User: The target is UPF0178 protein IME96_06635 from a Pseudomonadota bacterium, possibly just one domain of it, and the binder is a 116-residue nanobody.

Target: MESSEIGGDAKSQTEAAPRLFIDADGFPNIDLSLEIAKNNHIDVVLVGNYTQNLSRFEGRQGVEIMEVAEGSDAADFSIISAVKKGDMLLTGDIGLASVVLAAGVKVLDSRGNEYRAETIDYRLHKRHEGKKRRRGGGRTKGPRKLTSDDIEKFENKLNRLIDMASPSTSSG

Starting design: EVQLVESGGGLVQAGGSLGLSCSASGLTISSRPMGWYRQAPGKQREFVARINTYGRTYYADTVKGRFTISRDNAKNTVYLQMNSLKPEDTAVYYCSSRASVYGEYWGQGTLVTVSS

In silico complex, binder last:
Amino acid sequence: MESSEIGGDAKSQTEAAPRLFIDADGFPNIDLSLEIAKNNHIDVVLVGNYTQNLSRFEGRQGVEIMEVAEGSDAADFSIISAVKKGDMLLTGDIGLASVVLAAGVKVLDSRGNEYRAETIDYRLHKRHEGKKRRRGGGRTKGPRKLTSDDIEKFENKLNRLIDMASPSTSSG
Amino acid sequence: EVQLVESGGGLVQAGGSLGLSCSASGLTISSRPMGWYRQAPGKQREFVARINTYGRTYYADTVKGRFTISRDNAKNTVYLQMNSLKPEDTAVYYCSSRASVYGEYWGQGTLVTVSS
Repeated sequence: MESSEIGGDAKSQTEAAPRLFIDADGFPNIDLSLEIAKNNHIDVVLVGNYTQNLSRFEGRQGVEIMEVAEGSDAADFSIISAVKKGDMLLTGDIGLASVVLAAGVKVLDSRGNEYRAETIDYRLHKRHEGKKRRRGGGRTKGPRKLTSDDIEKFENKLNRLIDMASPSTSSG
Repeated sequence: EVQLVESGGGLVQAGGSLGLSCSASGLTISSRPMGWYRQAPGKQREFVARINTYGRTYYADTVKGRFTISRDNAKNTVYLQMNSLKPEDTAVYYCSSRASVYGEYWGQGTLVTVSS
């Protein structure tokens, strides 16, 4: 009788079990990320295609492999469809990051830089300018290679991000 | 075909205890996060508890300290032990299985009524 009694608003997702999504395409820190997730007892969804040798991670506790078709759109769609507020994503794809930030997902790149909603538009504009310069015959430098300092920063930031996602486990 | 079947609901006095079960078929509960939600009449469905593949548990603030989620992998069954029940715990309780790349599977629910 009262069909209108079904509410549409979701409860706070800070009460959900956060998961770590890893966009494997071009992401260099996969093994380290999996070890960090294992040590923190966080379930992982590893998203990629056949060229990324994801079968080497089969059978690991807490790791689900989501194999997608080749092409960035397939991985993006699968990630966007699966994430929920409170989940975490590792990616270097600022376009994907901008979409999932709106869904309440925390996003970190391979250098330990967190994507932020308040600055994401500026970063997208810089990416667009680089793309435009390349089409017009101009050149921009590609991203610099990861250093040991970059990897250490990434490790520290990922551990902090996971800790913040699980406030009931904060250390005394 | 995935099925989640809740049981153990019923009428209980305030301050009492009740244990719910969720039997799963068509999936292995140890490889997926499992959880409980509830919906009181006229209210939105709300999160109650979740257990991840490592056994780590999460609770809504309104039930923390009173409810315990657990699972028995050999029986492919998830449990919700509810202690110190209050009338505001009255709701239909739903078991859920959160697929990482798909929407959640839901059971049909079991009614818990807590009388004052």

How does the nanobody sit?

Advisor: All structures and binding effects here are computed, not measured, and numbering runs sequentially along each chain rather than by an antibody scheme. The binder's CDR2 lies against target loops containing Ala17, Pro18, Asn40 to Asp43, Gln61 and Gly62. Its CDR3 reaches the target's strand residues Val45, Glu64 and Met66, with binder Arg98 forming a salt bridge to target Asp87. Framework Phe47 rests on target Glu15.

User: In CDR2, Tyr54 packs against target His41, Ile42, Gln61 and Gly62 and hydrogen-bonds to the Gln61 backbone, while Tyr58 covers target Ala17 and Pro18. Does Y54H with Y58F do anything to binding?

Advisor: Yes, the pair is predicted to weaken it, and no reliable pose emerges. The smaller ring at 54 or the missing hydroxyl at 58 could be responsible. The starting design remains the parent sequence.

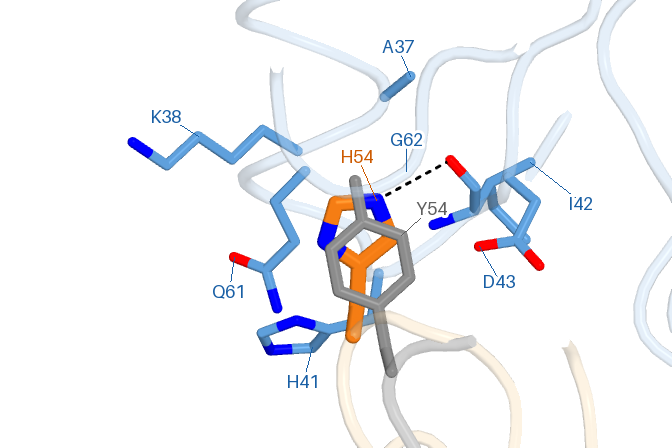
Y54H beside target His41, Ile42 and Gln61, with the old side chain gray, the new one orange and target residues blue. Dashes in these pictures mark polar contacts in a single prediction; only those that persist from model to model count as bonds in the text.

User: Asn52 in CDR2 hydrogen-bonds to the backbone of target His41 and touches Asp43. Does N52I improve recognition?

Advisor: No, predicted recognition worsens, leaving the placement uncertain. Isoleucine is similar in size, but its side chain cannot make that hydrogen bond.

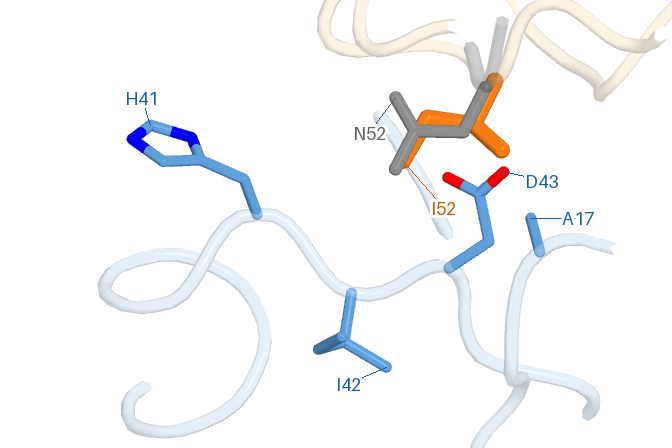
N52I near target His41, Ile42 and Asp43.

User: Does N52G, at that same contact with His41 and Asp43, weaken or strengthen the association?

Advisor: It weakens it in the model, again without a dependable pose. Both replacements lack the amide, which suggests that its hydrogen bond matters. Asn52 stays.

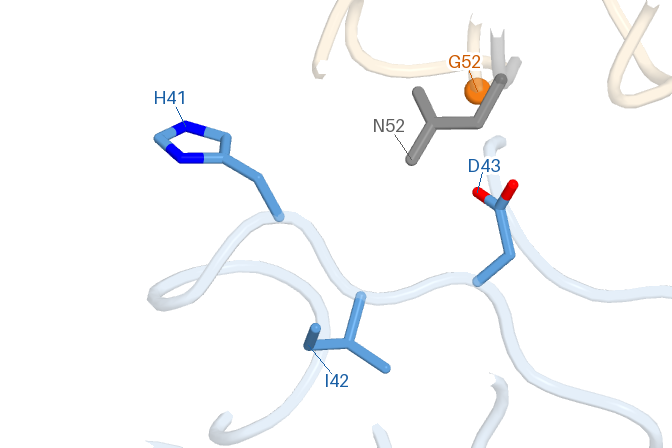
N52G with target His41 and Asp43.

User: Pro33 in CDR1 only grazes target Asp43. Is P33L likely to hurt the interaction?

Advisor: No, it is predicted to help. Leu33 packs against target Ala17 and the pose shifts. Binder Phe47 moves from target Glu15 to Ala16, Tyr58 also gains Ala16, and Arg98 forms a salt bridge with Glu15. The longer nonpolar side chain probably reaches a surface that proline cannot. This design becomes the parent sequence.

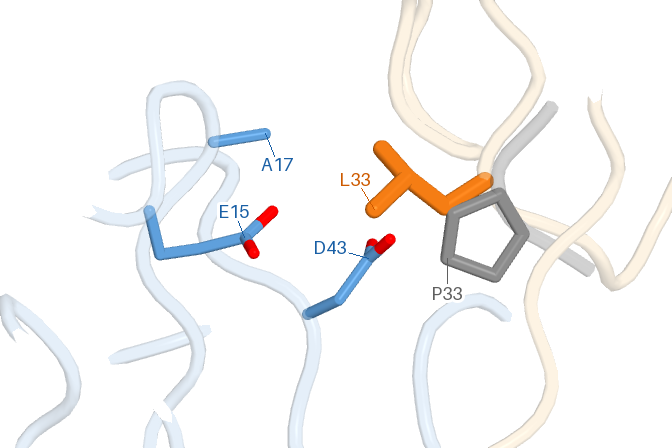
P33L among target Glu15, Ala17 and Asp43.

User: Tyr54 now touches target Lys38 as well as its earlier partners. Does Y54G change binding at all?

Advisor: Yes, predicted binding falls sharply, and the complex has no trustworthy arrangement. Glycine removes the whole ring, which probably anchors CDR2 between the target's His41 and Gln61 loops.

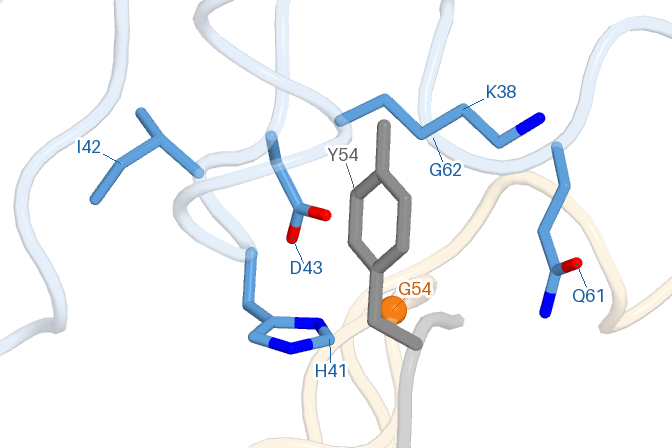
Y54G near target Lys38, His41 and Gln61.

User: Y54L replaces that same ring, and Y59H changes a CDR2 residue that just brushes target Thr169. Do they improve recognition together?

Advisor: No, modelled recognition is much worse, with no clear pose. Leucine is hydrophobic but lacks a flat face and a hydrogen-bonding group. That may explain the loss, though Y59H could contribute.

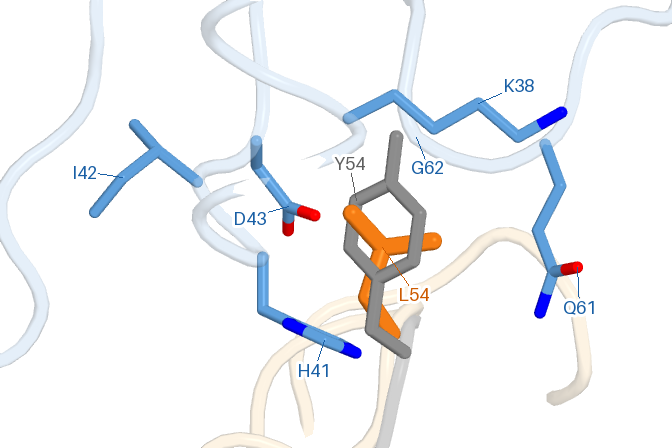
Y54L beside target His41, Ile42 and Gln61.

User: Ser100 in CDR3 touches target Val45 and hydrogen-bonds to Glu64 through both side chain and backbone. Does S100F, combined with Y54T at the His41 contact, weaken or strengthen the association?

Advisor: The prediction is a large weakening, and the binder finds no convincing position. Threonine may be too short at 54, phenylalanine may crowd the target's strands, or both.

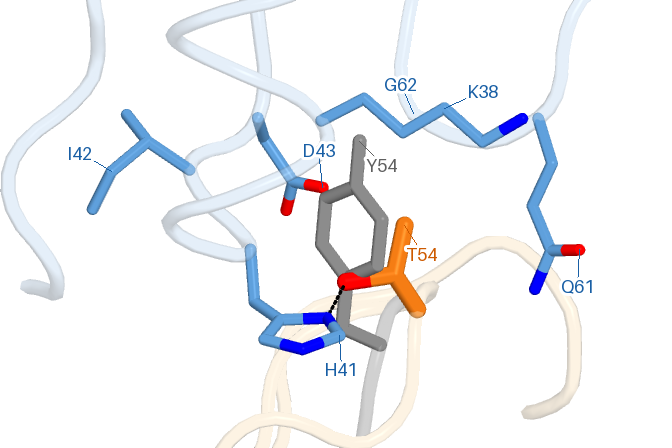
Y54T with target Lys38, His41 and Gly62.

User: Is L33T with Y54N likely to hurt, given that Leu33 rests on target Ala17 and Tyr54 spans the two loops?

Advisor: Yes, it is expected to hurt badly, and the pose is unresolved. Both side chains become smaller and more polar, plausibly giving up packing, but their effects cannot be separated.

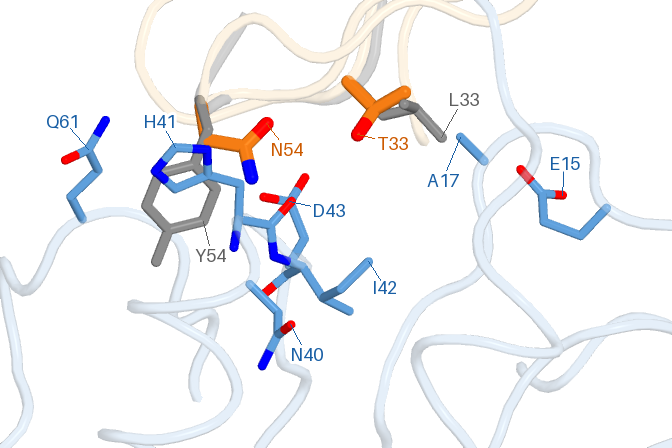
Y54N and L33T laid onto the parent sequence's pose, near target Ala17, His41 and Gln61.

User: Does Y54Q alone, where tyrosine bonds to the target's Gln61 backbone, do anything to binding?

Advisor: Yes, computed binding is far weaker, with no settled pose. Glutamine can donate hydrogen bonds, so that ability apparently cannot make up for the ring.

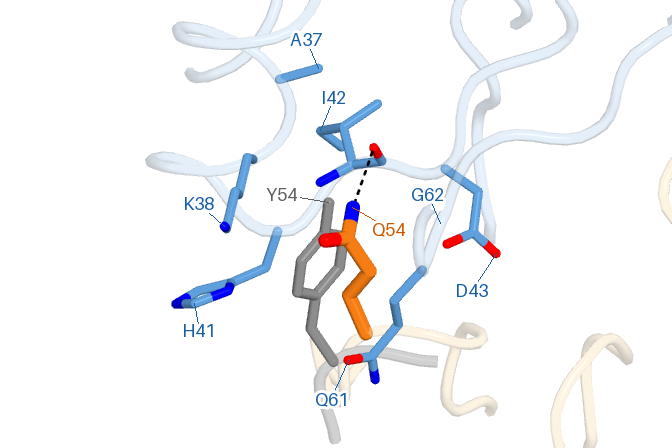
Y54Q near target His41, Ile42 and Gln61.

User: Y54S keeps a hydroxyl at that site. Does it improve recognition?

Advisor: No, predicted recognition drops steeply and the placement is unreliable. Serine probably holds its hydroxyl too close to the binder's backbone and covers little target surface.

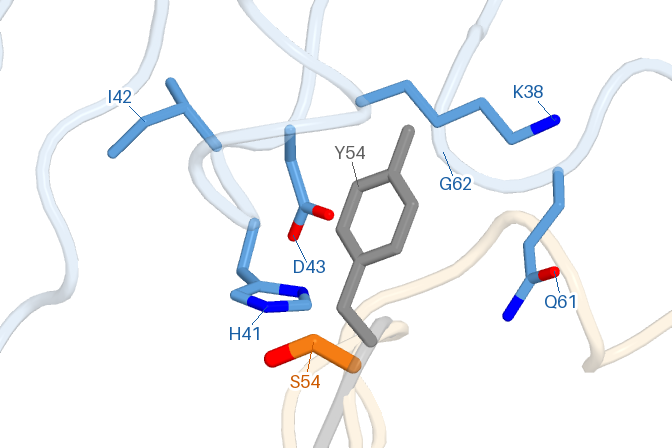
Y54S beside target Ile42, Gln61 and Gly62.

User: Tyr58 now lies on target Ala16, Ala17, Pro18 and Pro167. Does Y58N weaken or strengthen the association?

Advisor: It weakens it greatly in the prediction, yielding no credible pose. Alanines and prolines form a nonpolar patch that should suit a ring better than a small amide.

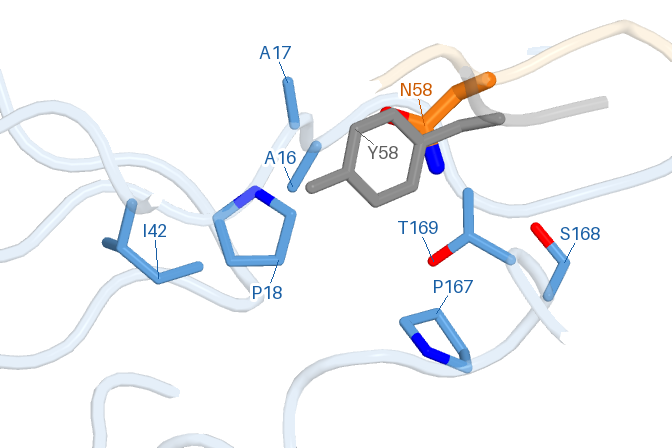
Y58N with target Ala16, Ala17, Pro18 and Pro167.

User: Is Y58D, over the same patch, likely to hurt?

Advisor: Yes, a large loss is predicted, and the docking is again uncertain. Burying a charge there would be costly, but neutral asparagine fares poorly too, so losing the ring is the likelier shared cause.

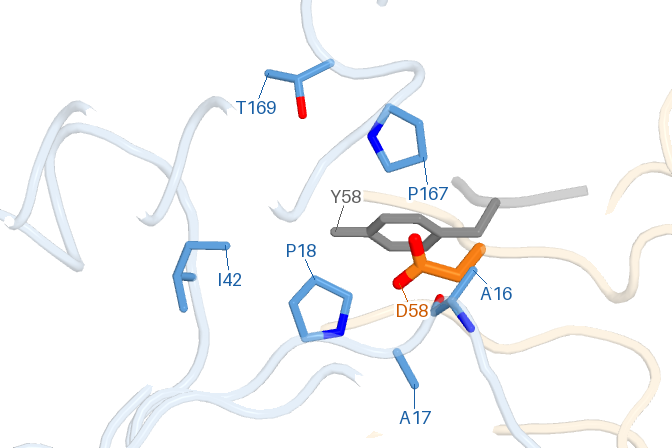
Y58D near target Ala17, Pro18 and Pro167.

User: In CDR3, Ala99 makes only slight contact with target Glu64, and Val101 packs against Met66. Does A99L with V101D affect binding?

Advisor: Yes, the model has it weakening, without a well-defined pose. Aspartate would put a negative charge beside Met66 and near Glu64, while leucine adds bulk. Either might be responsible, and the parent sequence still carries only P33L.

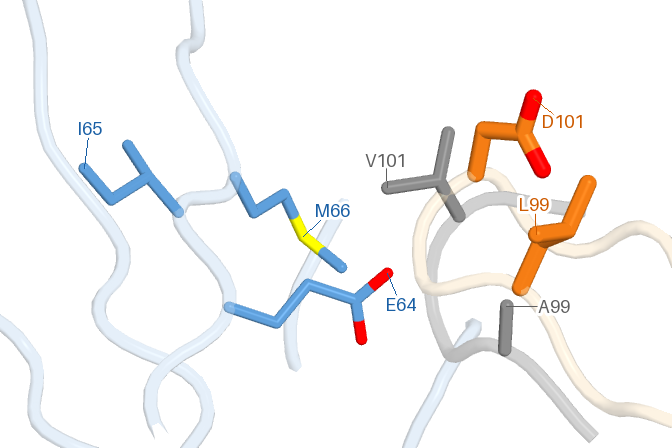
V101D and A99L beside target Glu64, Ile65 and Met66.

User: Tyr54 still contacts target Lys38, His41, Ile42, Gln61 and Gly62. Does Y54W improve recognition?

Advisor: Yes, predicted recognition improves. The pose shifts, and Trp54 packs against the same five residues while hydrogen-bonding to the backbone of Ile42 instead of Gln61. Tryptophan offers both a broad aromatic face and a donor, which seems to be what this site favors. Y54W joins the parent sequence.

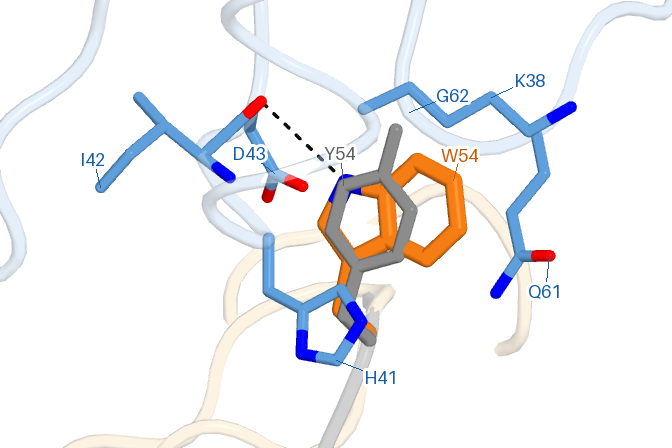
Y54W among target Lys38, His41, Ile42, Gln61 and Gly62.

User: Ala99 hardly reaches target Glu64, while Ser100 hydrogen-bonds to it. Does A99S with S100A weaken or strengthen the association?

Advisor: It strengthens it greatly in the model. With another shift in pose, Ser99 hydrogen-bonds to Glu64, and Ala100 packs against target Phe21 and Val45 while its backbone bonds to Glu64. The swap appears to put the hydroxyl by the acid and the methyl by the nonpolar patch. Neither substitution is tested alone, and both enter the parent sequence.

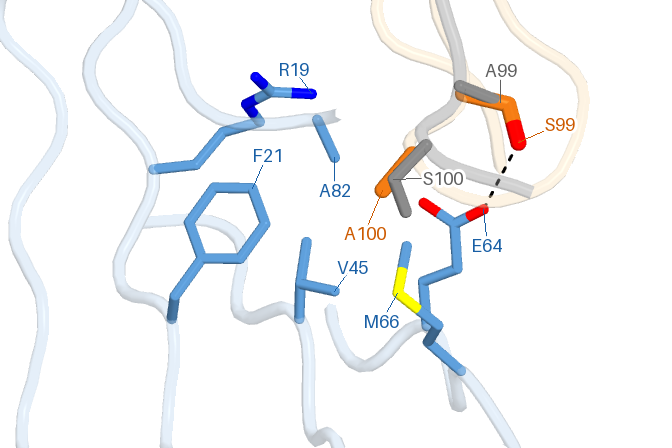
S100A and A99S with target Phe21, Val45 and Glu64.

User: With Ser99 now bonded to target Glu64, is S99Q likely to hurt?

Advisor: Yes, it is predicted to hurt a great deal. Gln99 touches Glu64 without the hydrogen bond, the pose shifts, and binder Val101 loses its packing on Glu64. Glutamine is probably too long for this spacing, so Ser99 stays.

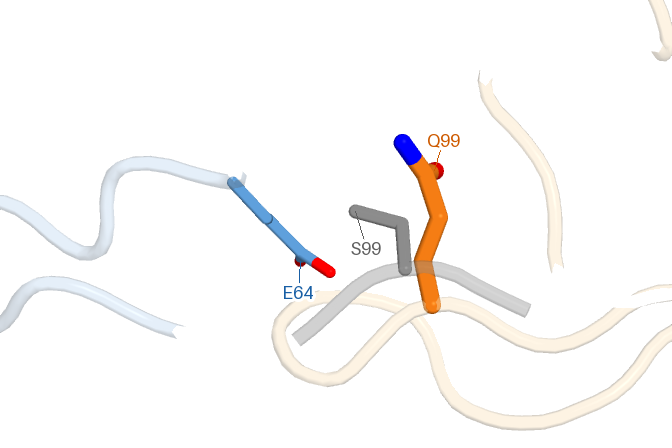
S99Q next to target Glu64.

User: Thr53 in CDR2 packs on and hydrogen-bonds to target Asp43, and its backbone bonds to Asp43 and Gln61. Does T53M do anything to binding?

Advisor: Not really, it is predicted to be about neutral. Met53 keeps the packing and backbone bond with Asp43, loses the other two bonds and gains contact with target Gly62. The extra packing may offset the losses. The parent sequence keeps threonine.

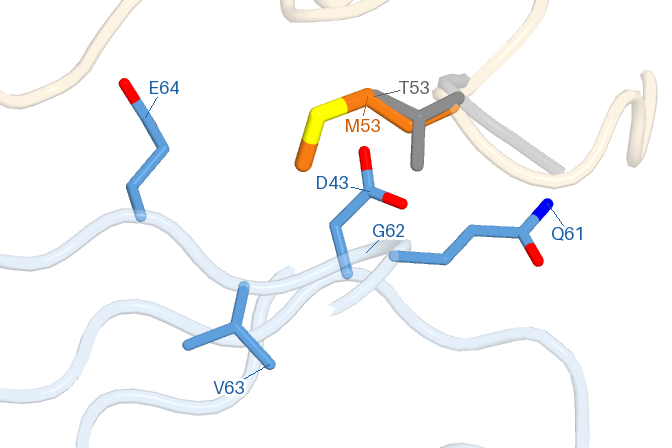
T53M near target Asp43, Gln61 and Gly62.

User: Arg56 in CDR2 hydrogen-bonds to the backbones of target Asn40 and Ser166, and Tyr59 has no consistent contact. Does R56Y with Y59S improve recognition?

Advisor: No, predicted recognition worsens. Tyr56 packs on and hydrogen-bonds to target His41 instead, while Ser59 makes no lasting contact. Losing arginine's two backbone bonds is a plausible cause, although an indirect effect of Y59S cannot be excluded.

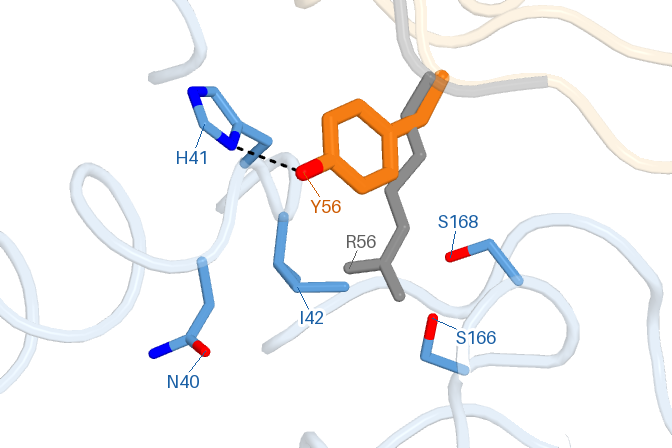
R56Y with target Asn40, His41 and Ser166.

User: Which design comes out best overall?

Advisor: The one carrying P33L, Y54W, A99S and S100A. It is predicted to bind far better than the start, with a confidently modelled interface.

Final design: EVQLVESGGGLVQAGGSLGLSCSASGLTISSRLMGWYRQAPGKQREFVARINTWGRTYYADTVKGRFTISRDNAKNTVYLQMNSLKPEDTAVYYCSSRSAVYGEYWGQGTLVTVSS

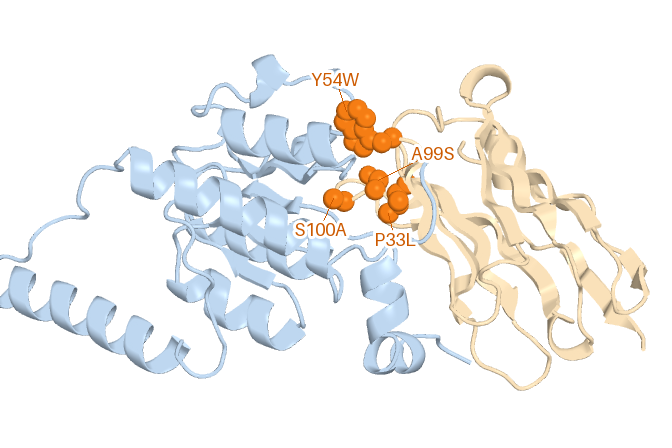
The whole final complex, with the target pale blue, the binder pale orange and side chains that differ from the start as orange spheres.

User: What does this target want from a binder?

Advisor: The predictions favor a large aromatic at binder position 54, between the target's His41 and Gln61 loops, with tryptophan ahead of tyrosine. The target's nonpolar patch around Ala17 suits Leu33 and Tyr58. Asn52 supplies an amide for the target's His41 backbone, and Arg56 is probably worth keeping for its bonds to Asn40 and Ser166. Position 53 accepts threonine or methionine.

In CDR3, they favor small, precisely placed side chains: Ser99 toward target Glu64, paired with Ala100 against Phe21 and Val45, while Val101 covers Met66.

They argue against small or non-aromatic residues at 54, small polar or acidic ones at 58, removing the amide at 52 and lengthening Ser99 to glutamine. Bulk at 100 and an acid at 101 also look risky, though each appears only alongside another substitution.